An arginine stands out on this patch of the target. It is long, flexible and positively charged, and it shares the surface with a histidine, two glutamates and a scatter of tyrosines and greasy side chains. A binder here has charge to answer and flat, oily ground to cover.

The target is a cysteine-rich CPCC protein from Gammaproteobacteria, and the sequence shown may be only one domain of it. The binder is a nanobody. Every structure and every ranking below comes from computation, and nobody has measured whether any of these designs binds.

Target sequence: MFLDMREESRTVECPCCGYICLKSGEYGEICQICYWEYDEEVEFRGTNPSVLNHGLTLIEARNNFDQFGACEERLVQYCLPPEARKEYKHVSET

Starting nanobody: EVQLQASGGGLVQPGGSLRLSCAASGIIVSIVNMSWYRQAPGKQREVVATITDEGRTAYQDSVEGRFTISRDMAKNTVYLQMNSLKPEDTAVYFCNAKVLGHNPVSYWGQGTQVTVSS

Residues are numbered sequentially along each chain, so nanobody positions may differ from standard antibody schemes. The arginine is the target's R74. In the starting model, the binder's D53 in CDR2 forms a salt bridge with it. N33 in CDR1 and T50 in CDR2 sit against the target's H54, while R56 pairs with E72. In CDR3, K98 pairs with E37, and L100, H102 and P104 cover Y35, Y78 and I30. This design is the first incumbent.

## Trial 1: D53→K/L100→F/N103→K

This design swaps one CDR2 residue and two CDR3 residues, and it ranks lower than the incumbent. K53 gives up the salt bridge with R74 for a hydrogen bond to Y78. F100 keeps Y35 and Y78 and adds L75, but K103 loses N103's hydrogen bond to Q32, and the unchanged H102 loses its contacts with Q32 and Y78. Placing a positive lysine near R74 probably hurts, though the three changes can't be separated.

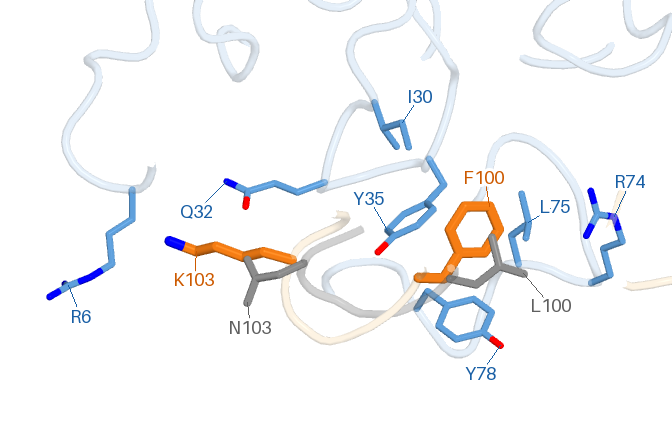
L100→F and N103→K beside the target's Q32, Y35, L75 and Y78, with the old side chains in gray, the new ones in orange and the target's residues in blue. Each close-up shows one of several predicted models, with close polar atoms joined by dashes; the description keeps to bonds found in a majority of the models.

## Trial 2: Y59→G

Y59 lies at the end of CDR2, and here it loses its whole side chain. The design ranks level with the incumbent, which stays. Y59 only grazes V51 to begin with, and G59 does the same, so there was probably little contact to lose.

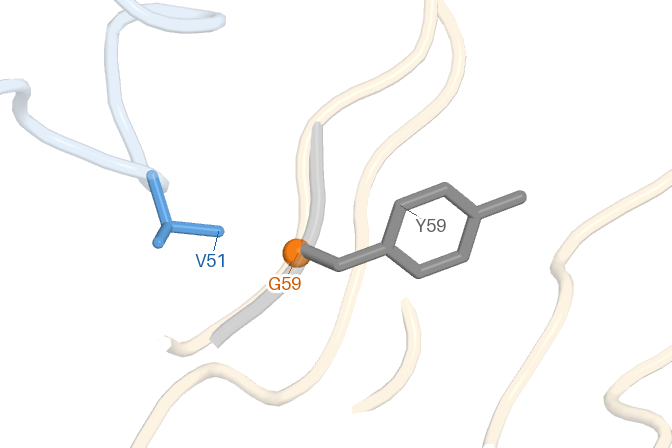
Y59→G next to the target's V51.

## Trial 3: T52→Y

A small CDR2 threonine becomes a large aromatic, and predicted binding is weaker. T52 rests against both H54 and R74. Y52 stays on H54 and its side chain gains hydrogen bonds to the backbone of V51 and H54, but it leaves R74. Its neighbors T50 and A58 also lose packing against H54. The likely reason is size: the bulky ring seems to displace contacts around it.

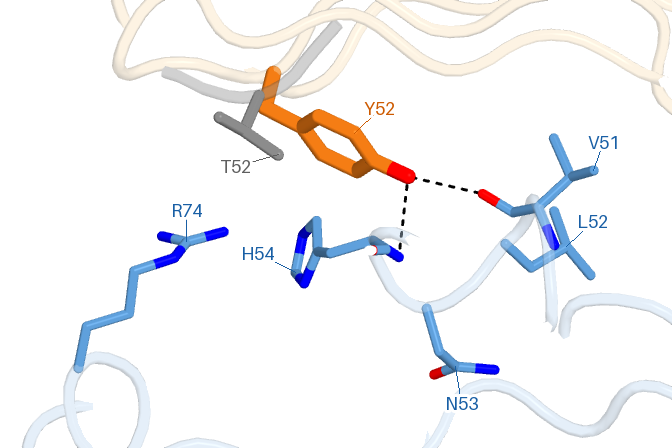
T52→Y near the target's V51, H54 and R74.

## Trial 4: G101→S

This change adds a small polar side chain in the middle of CDR3. The modelled interface improves, and S101 is carried forward in the new incumbent. The listed contact is the same before and after, a hydrogen bond from the binder's backbone at 101 to Y35. The contacts therefore don't explain the gain.

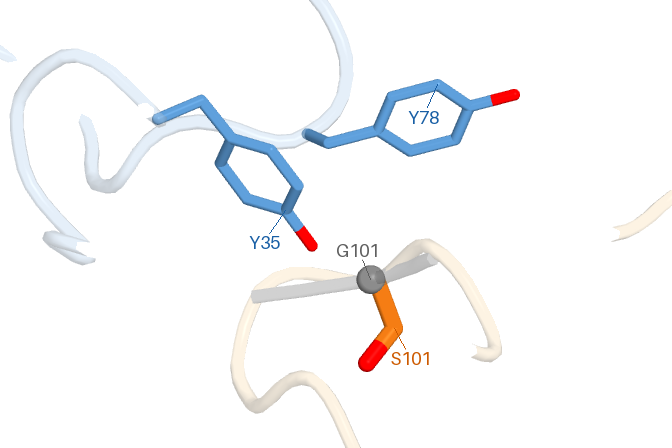
G101→S beside the target's Y35 and Y78.

## Trial 5: N33→V/T50→S/P104→L

One change falls in each CDR, and this design ranks far worse. The incumbent's N33 and T50 both hydrogen-bond to H54, and P104 covers I30 and Y35. With the three changes together, the model no longer settles on a trustworthy placement, so there are no new contacts to compare. V33 cannot hydrogen-bond through its side chain, which may contribute, but no single change can be blamed.

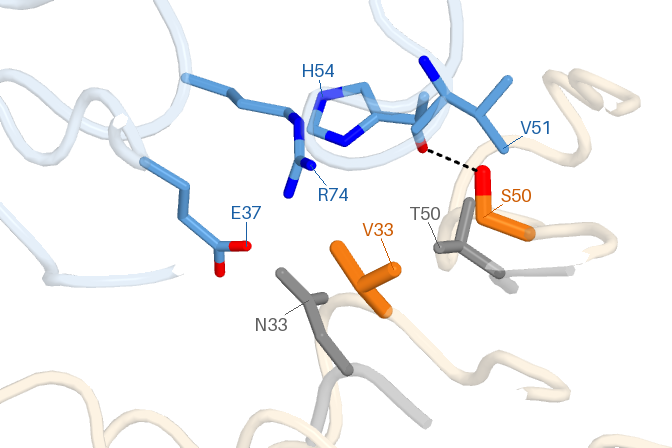
T50→S and N33→V near the target's V51, H54 and R74.

## Trial 6: K98→H

Here a CDR3 lysine gives way to histidine, and the change is expected to hurt. K98 lies along I30 and forms a salt bridge with E37. H98 keeps I30 but offers E37 only a hydrogen bond. Histidine is mostly uncharged at neutral pH, so it probably answers the glutamate's negative charge less well.

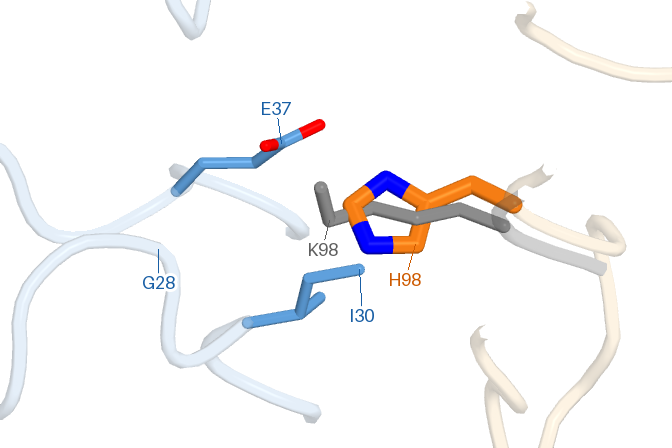
K98→H beside the target's I30 and E37.

## Trial 7: S106→R

S106, late in CDR3, has no steady contact with the target. Replacing it with arginine leaves the ranking essentially unchanged, so the incumbent stands. R106 does form a salt bridge with E37. Meanwhile Y37 and V47 in the framework lose packing on Y27, and T50 loses its hydrogen bond to the backbone of V51. Those losses may offset the new charge pair.

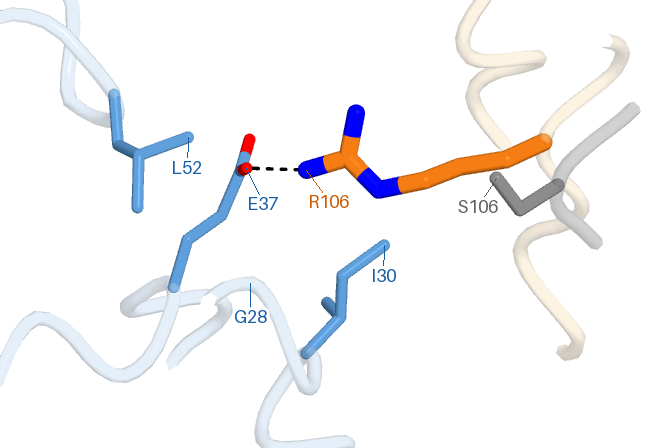
S106→R near the target's G28, I30 and E37.

## Trial 8: D53→Y/E54→Y/S101→F

Three aromatics enter at once, two in CDR2 and one in CDR3, and the design ranks worse. D53 and E54 both form salt bridges with R74 in the incumbent. Y53 makes only glancing contact there, while Y54 still lies against R74 and hydrogen-bonds to E72. F101 loses the backbone hydrogen bond to Y35. Removing two negative charges beside an arginine is a plausible cause, but F101 may share the blame.

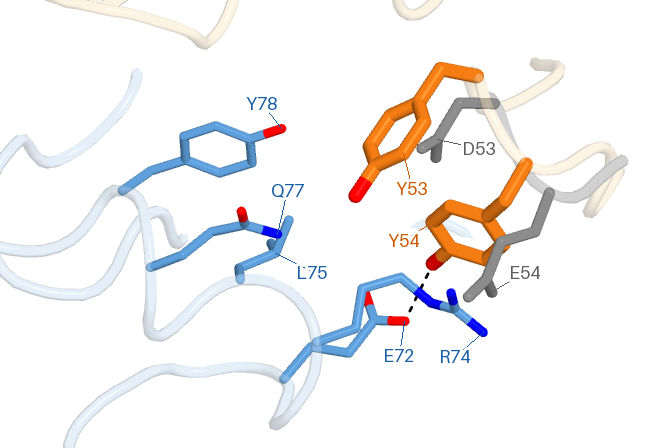
D53→Y and E54→Y around the target's E72, R74 and Y78.

## Trial 9: N33→Y/A58→T/L100→I

This design changes one residue in each CDR and comes out about even with the incumbent, which is kept. Y33 still covers H54 and now hydrogen-bonds to R74 instead of H54. T58 stays against V51 and H54, and I100 stays on Y35 and Y78. Two hydrogen bonds elsewhere disappear, from T50 and H102 to the target's backbone. The main contacts survive, which fits the flat result.

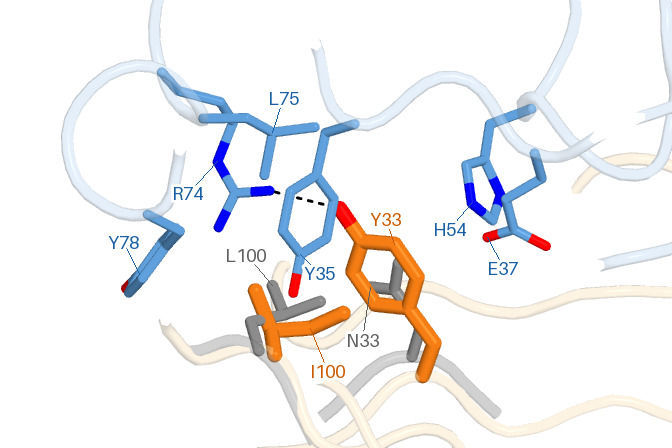
N33→Y and L100→I near the target's Y35, H54, R74 and Y78.

## Trial 10: Y59→F

The CDR2 tyrosine returns to the test, this time losing only its hydroxyl. The ranking doesn't move, and the incumbent stays. F59 brushes V51 just as Y59 does. Like the glycine tried earlier, it suggests that this position has little say in the interface.

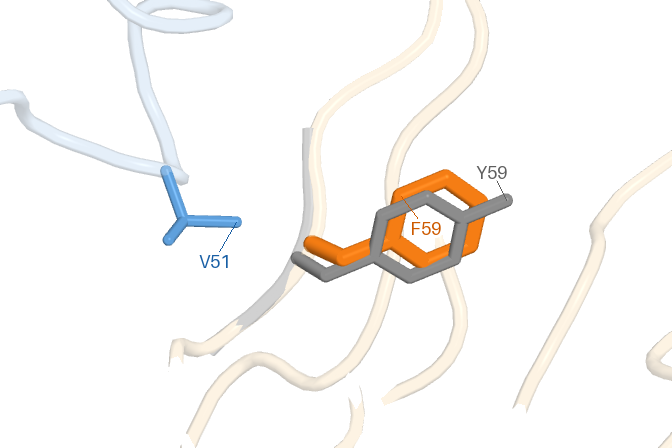
Y59→F next to the target's V51.

## Trial 11: N103→Y

A polar CDR3 residue becomes a large aromatic one, with no real difference in predicted binding. In the incumbent, N103 makes only slight contact with Q32. Y103 is just as light on Q32 and adds a similarly light touch on L80. The extra size apparently finds little to hold.

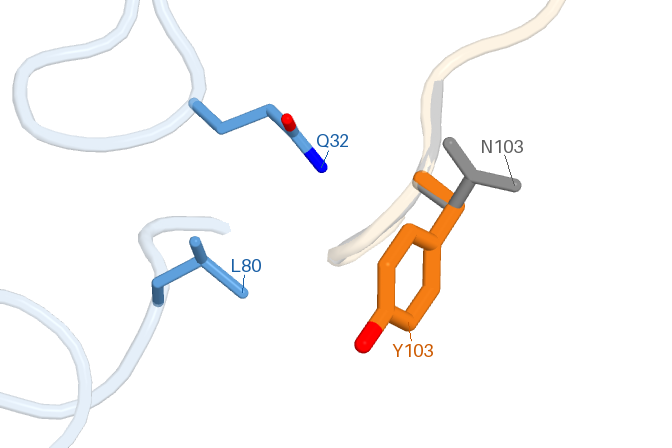
N103→Y beside the target's Q32 and L80.

## Trial 12: S101→T/H102→R/P104→D

Three CDR3 residues change together, and the modelled interface deteriorates. T101 keeps the backbone hydrogen bond to Y35. R102 still lies on Y78 but loses H102's hydrogen bonds to Q32 and to the target's backbone at Y78 and C79. D104 stays near I30 and leaves Y35. A charged aspartate probably suits that greasy spot poorly, though R102 could matter as much.

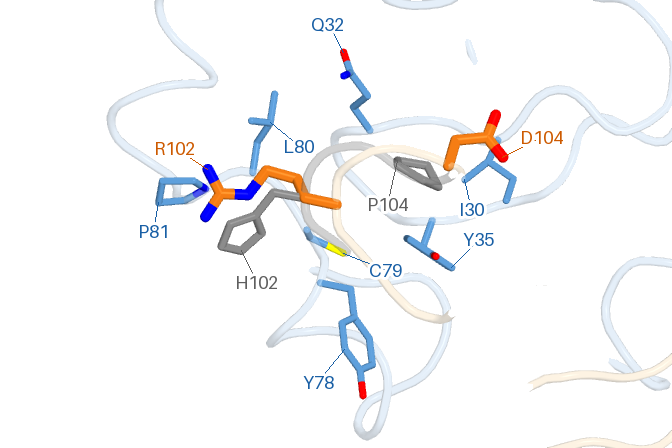
H102→R and P104→D around the target's I30, Q32, Y35 and Y78.

## Trial 13: E54→D/L100→F/P104→L

This design ranks lower. D54 keeps both the packing and the salt bridge with R74. F100 trades Y35 for L75 while holding Y78, and L104 covers I30, Y35 and Q32. The visible losses are elsewhere: H102 drops hydrogen bonds to Q32 and to the backbone of C79, and V47 leaves Y27. The direct replacements look sound, so the contacts give only a partial explanation.

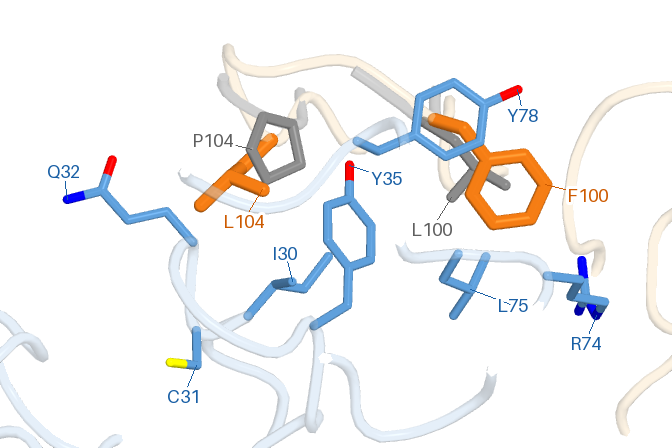
P104→L and L100→F near the target's I30, Y35, L75 and Y78.

## Trial 14: D53→K/Y59→V/H102→S

With two changes in CDR2 and one in CDR3, predicted binding is weaker. K53 again loses the salt bridge with R74 and finds only slight contact with Y78. V59 grazes V51 as before. S102 keeps the backbone hydrogen bond to Q32 but loses everything H102's side chain does at Y78 and C79. Serine is probably too short to replace it, yet K53 is an equally good suspect.

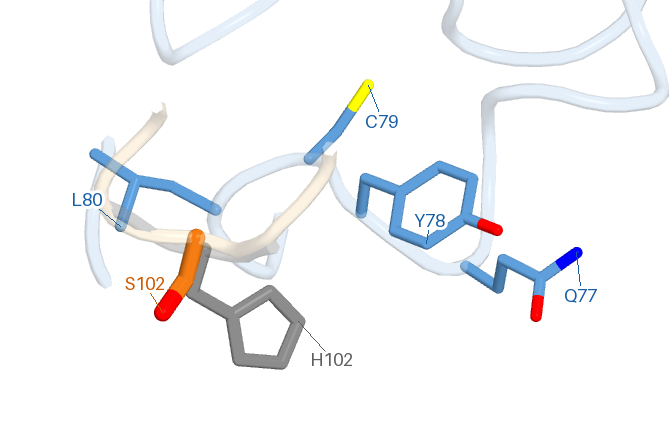
H102→S beside the target's Y78, C79 and L80.

## Trial 15: N33→A/A58→G/S101→D

Two side chains are trimmed and one gains a negative charge, and the design ranks far lower. A33 loses the hydrogen bond to H54, G58 has only faint contacts, and D101 no longer reaches the target. The whole binder also shifts in the model, and V47 loses its backbone hydrogen bond to Y27. Less side chain against H54 may loosen the fit, but the three effects are entangled.

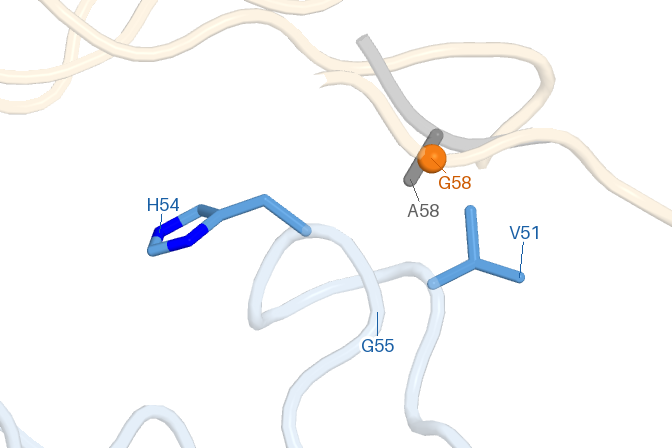
A58→G near the target's V51, H54 and G55.

## Trial 16: K98→Y

The CDR3 lysine now becomes tyrosine, and predicted binding is much weaker. Y98 stays on I30, and its side chain hydrogen-bonds to the backbone of G28, but contact with E37 is gone. Together with the histidine result, this suggests that a positive charge facing E37 matters here.

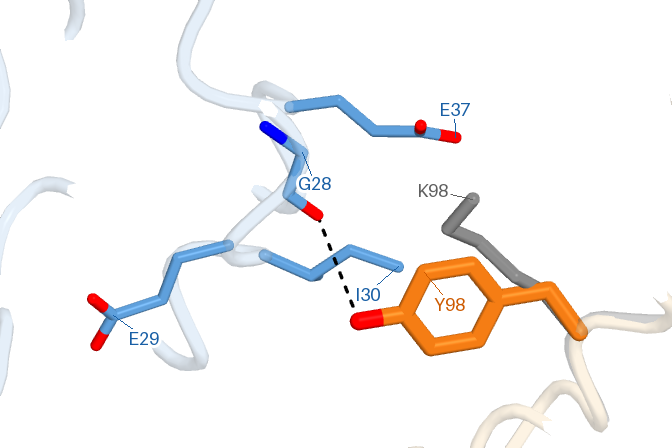
K98→Y beside the target's G28, I30 and E37.

## Trial 17: N33→D/E54→I/S101→T

This design ranks better, so D33, I54 and T101 all enter the new incumbent. D33 keeps the hydrogen bond to H54 and adds a salt bridge with R74. I54 gives up E54's salt bridge but still lies against R74, and T101 keeps the backbone hydrogen bond to Y35. The new negative charge at 33 probably helps hold the arginine, although no variant isolates it.

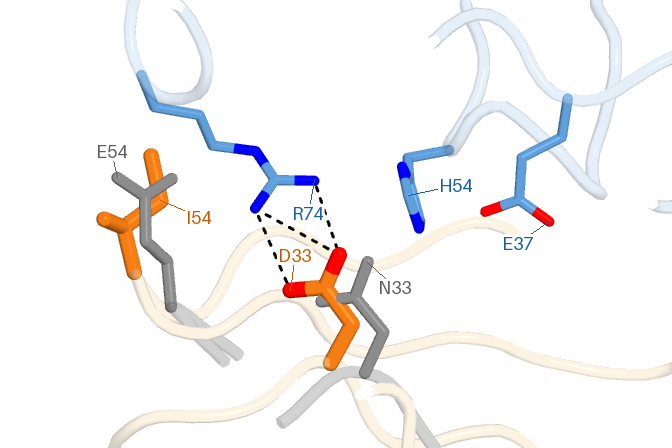
N33→D and E54→I around the target's H54 and R74.

## Trial 18: L100→F/T101→S/S106→R

All three changes are in CDR3, and the modelled interface improves again. F100, S101 and R106 become part of the incumbent. F100 holds L75 and Y78 but leaves Y35, and S101 keeps the backbone hydrogen bond. R106 pairs with E37, lies on I30 and hydrogen-bonds to the backbone of G28. Its charge is a likely contributor, though S106→R alone was neutral earlier, so the credit stays shared.

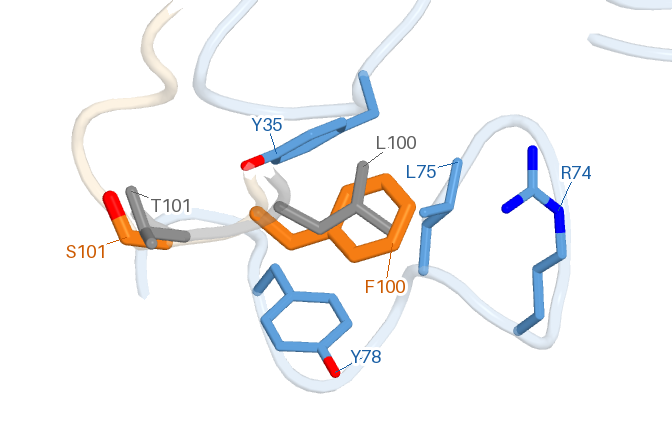
L100→F and T101→S near the target's Y35, L75 and Y78.

## The best design

The last incumbent is the best overall, and it ranks far better than the starting nanobody. It differs by N33→D, E54→I, L100→F, G101→S and S106→R.

Best design: EVQLQASGGGLVQPGGSLRLSCAASGIIVSIVDMSWYRQAPGKQREVVATITDIGRTAYQDSVEGRFTISRDMAKNTVYLQMNSLKPEDTAVYFCNAKVFSHNPVRYWGQGTQVTVSS

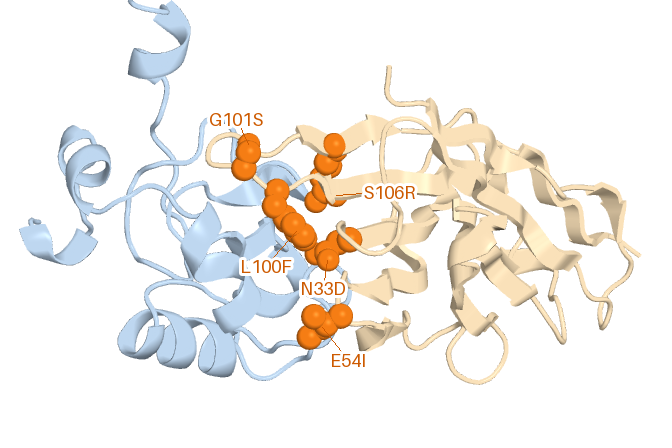
The whole final complex, with the target in pale blue, the binder in pale orange and the side chains that differ from the start as orange spheres.

## What this target wants from a binder

The predictions favor answering charge with charge. Position 98 is the clearest case: lysine faces E37 and lies on I30, and both single replacements rank lower. Arginine at 106 can add to that pairing, but its benefit appears only in company.

Around R74, they favor negative charge at 53, where every design that replaced the aspartate ranks worse, always with other changes present. Aspartate at 33 looks promising because it reaches both H54 and R74. Position 54 seems able to go without its charge, at least when 33 supplies one. Position 52 is best kept small.

In CDR3, a large nonpolar side chain suits 100, where leucine, isoleucine and phenylalanine all keep Y78 covered. Phenylalanine appears in both losing and winning designs, so its own value is unsettled. A small serine is favored over glycine at 101. Keeping histidine at 102 and proline at 104 is the cautious choice, since the designs that changed them all rank lower, but never through those changes alone.

Position 59 tolerates glycine or phenylalanine, and 103 tolerates tyrosine, so neither promises much. What to avoid is losing the positive charge opposite E37, placing lysine beside R74, or crowding position 52.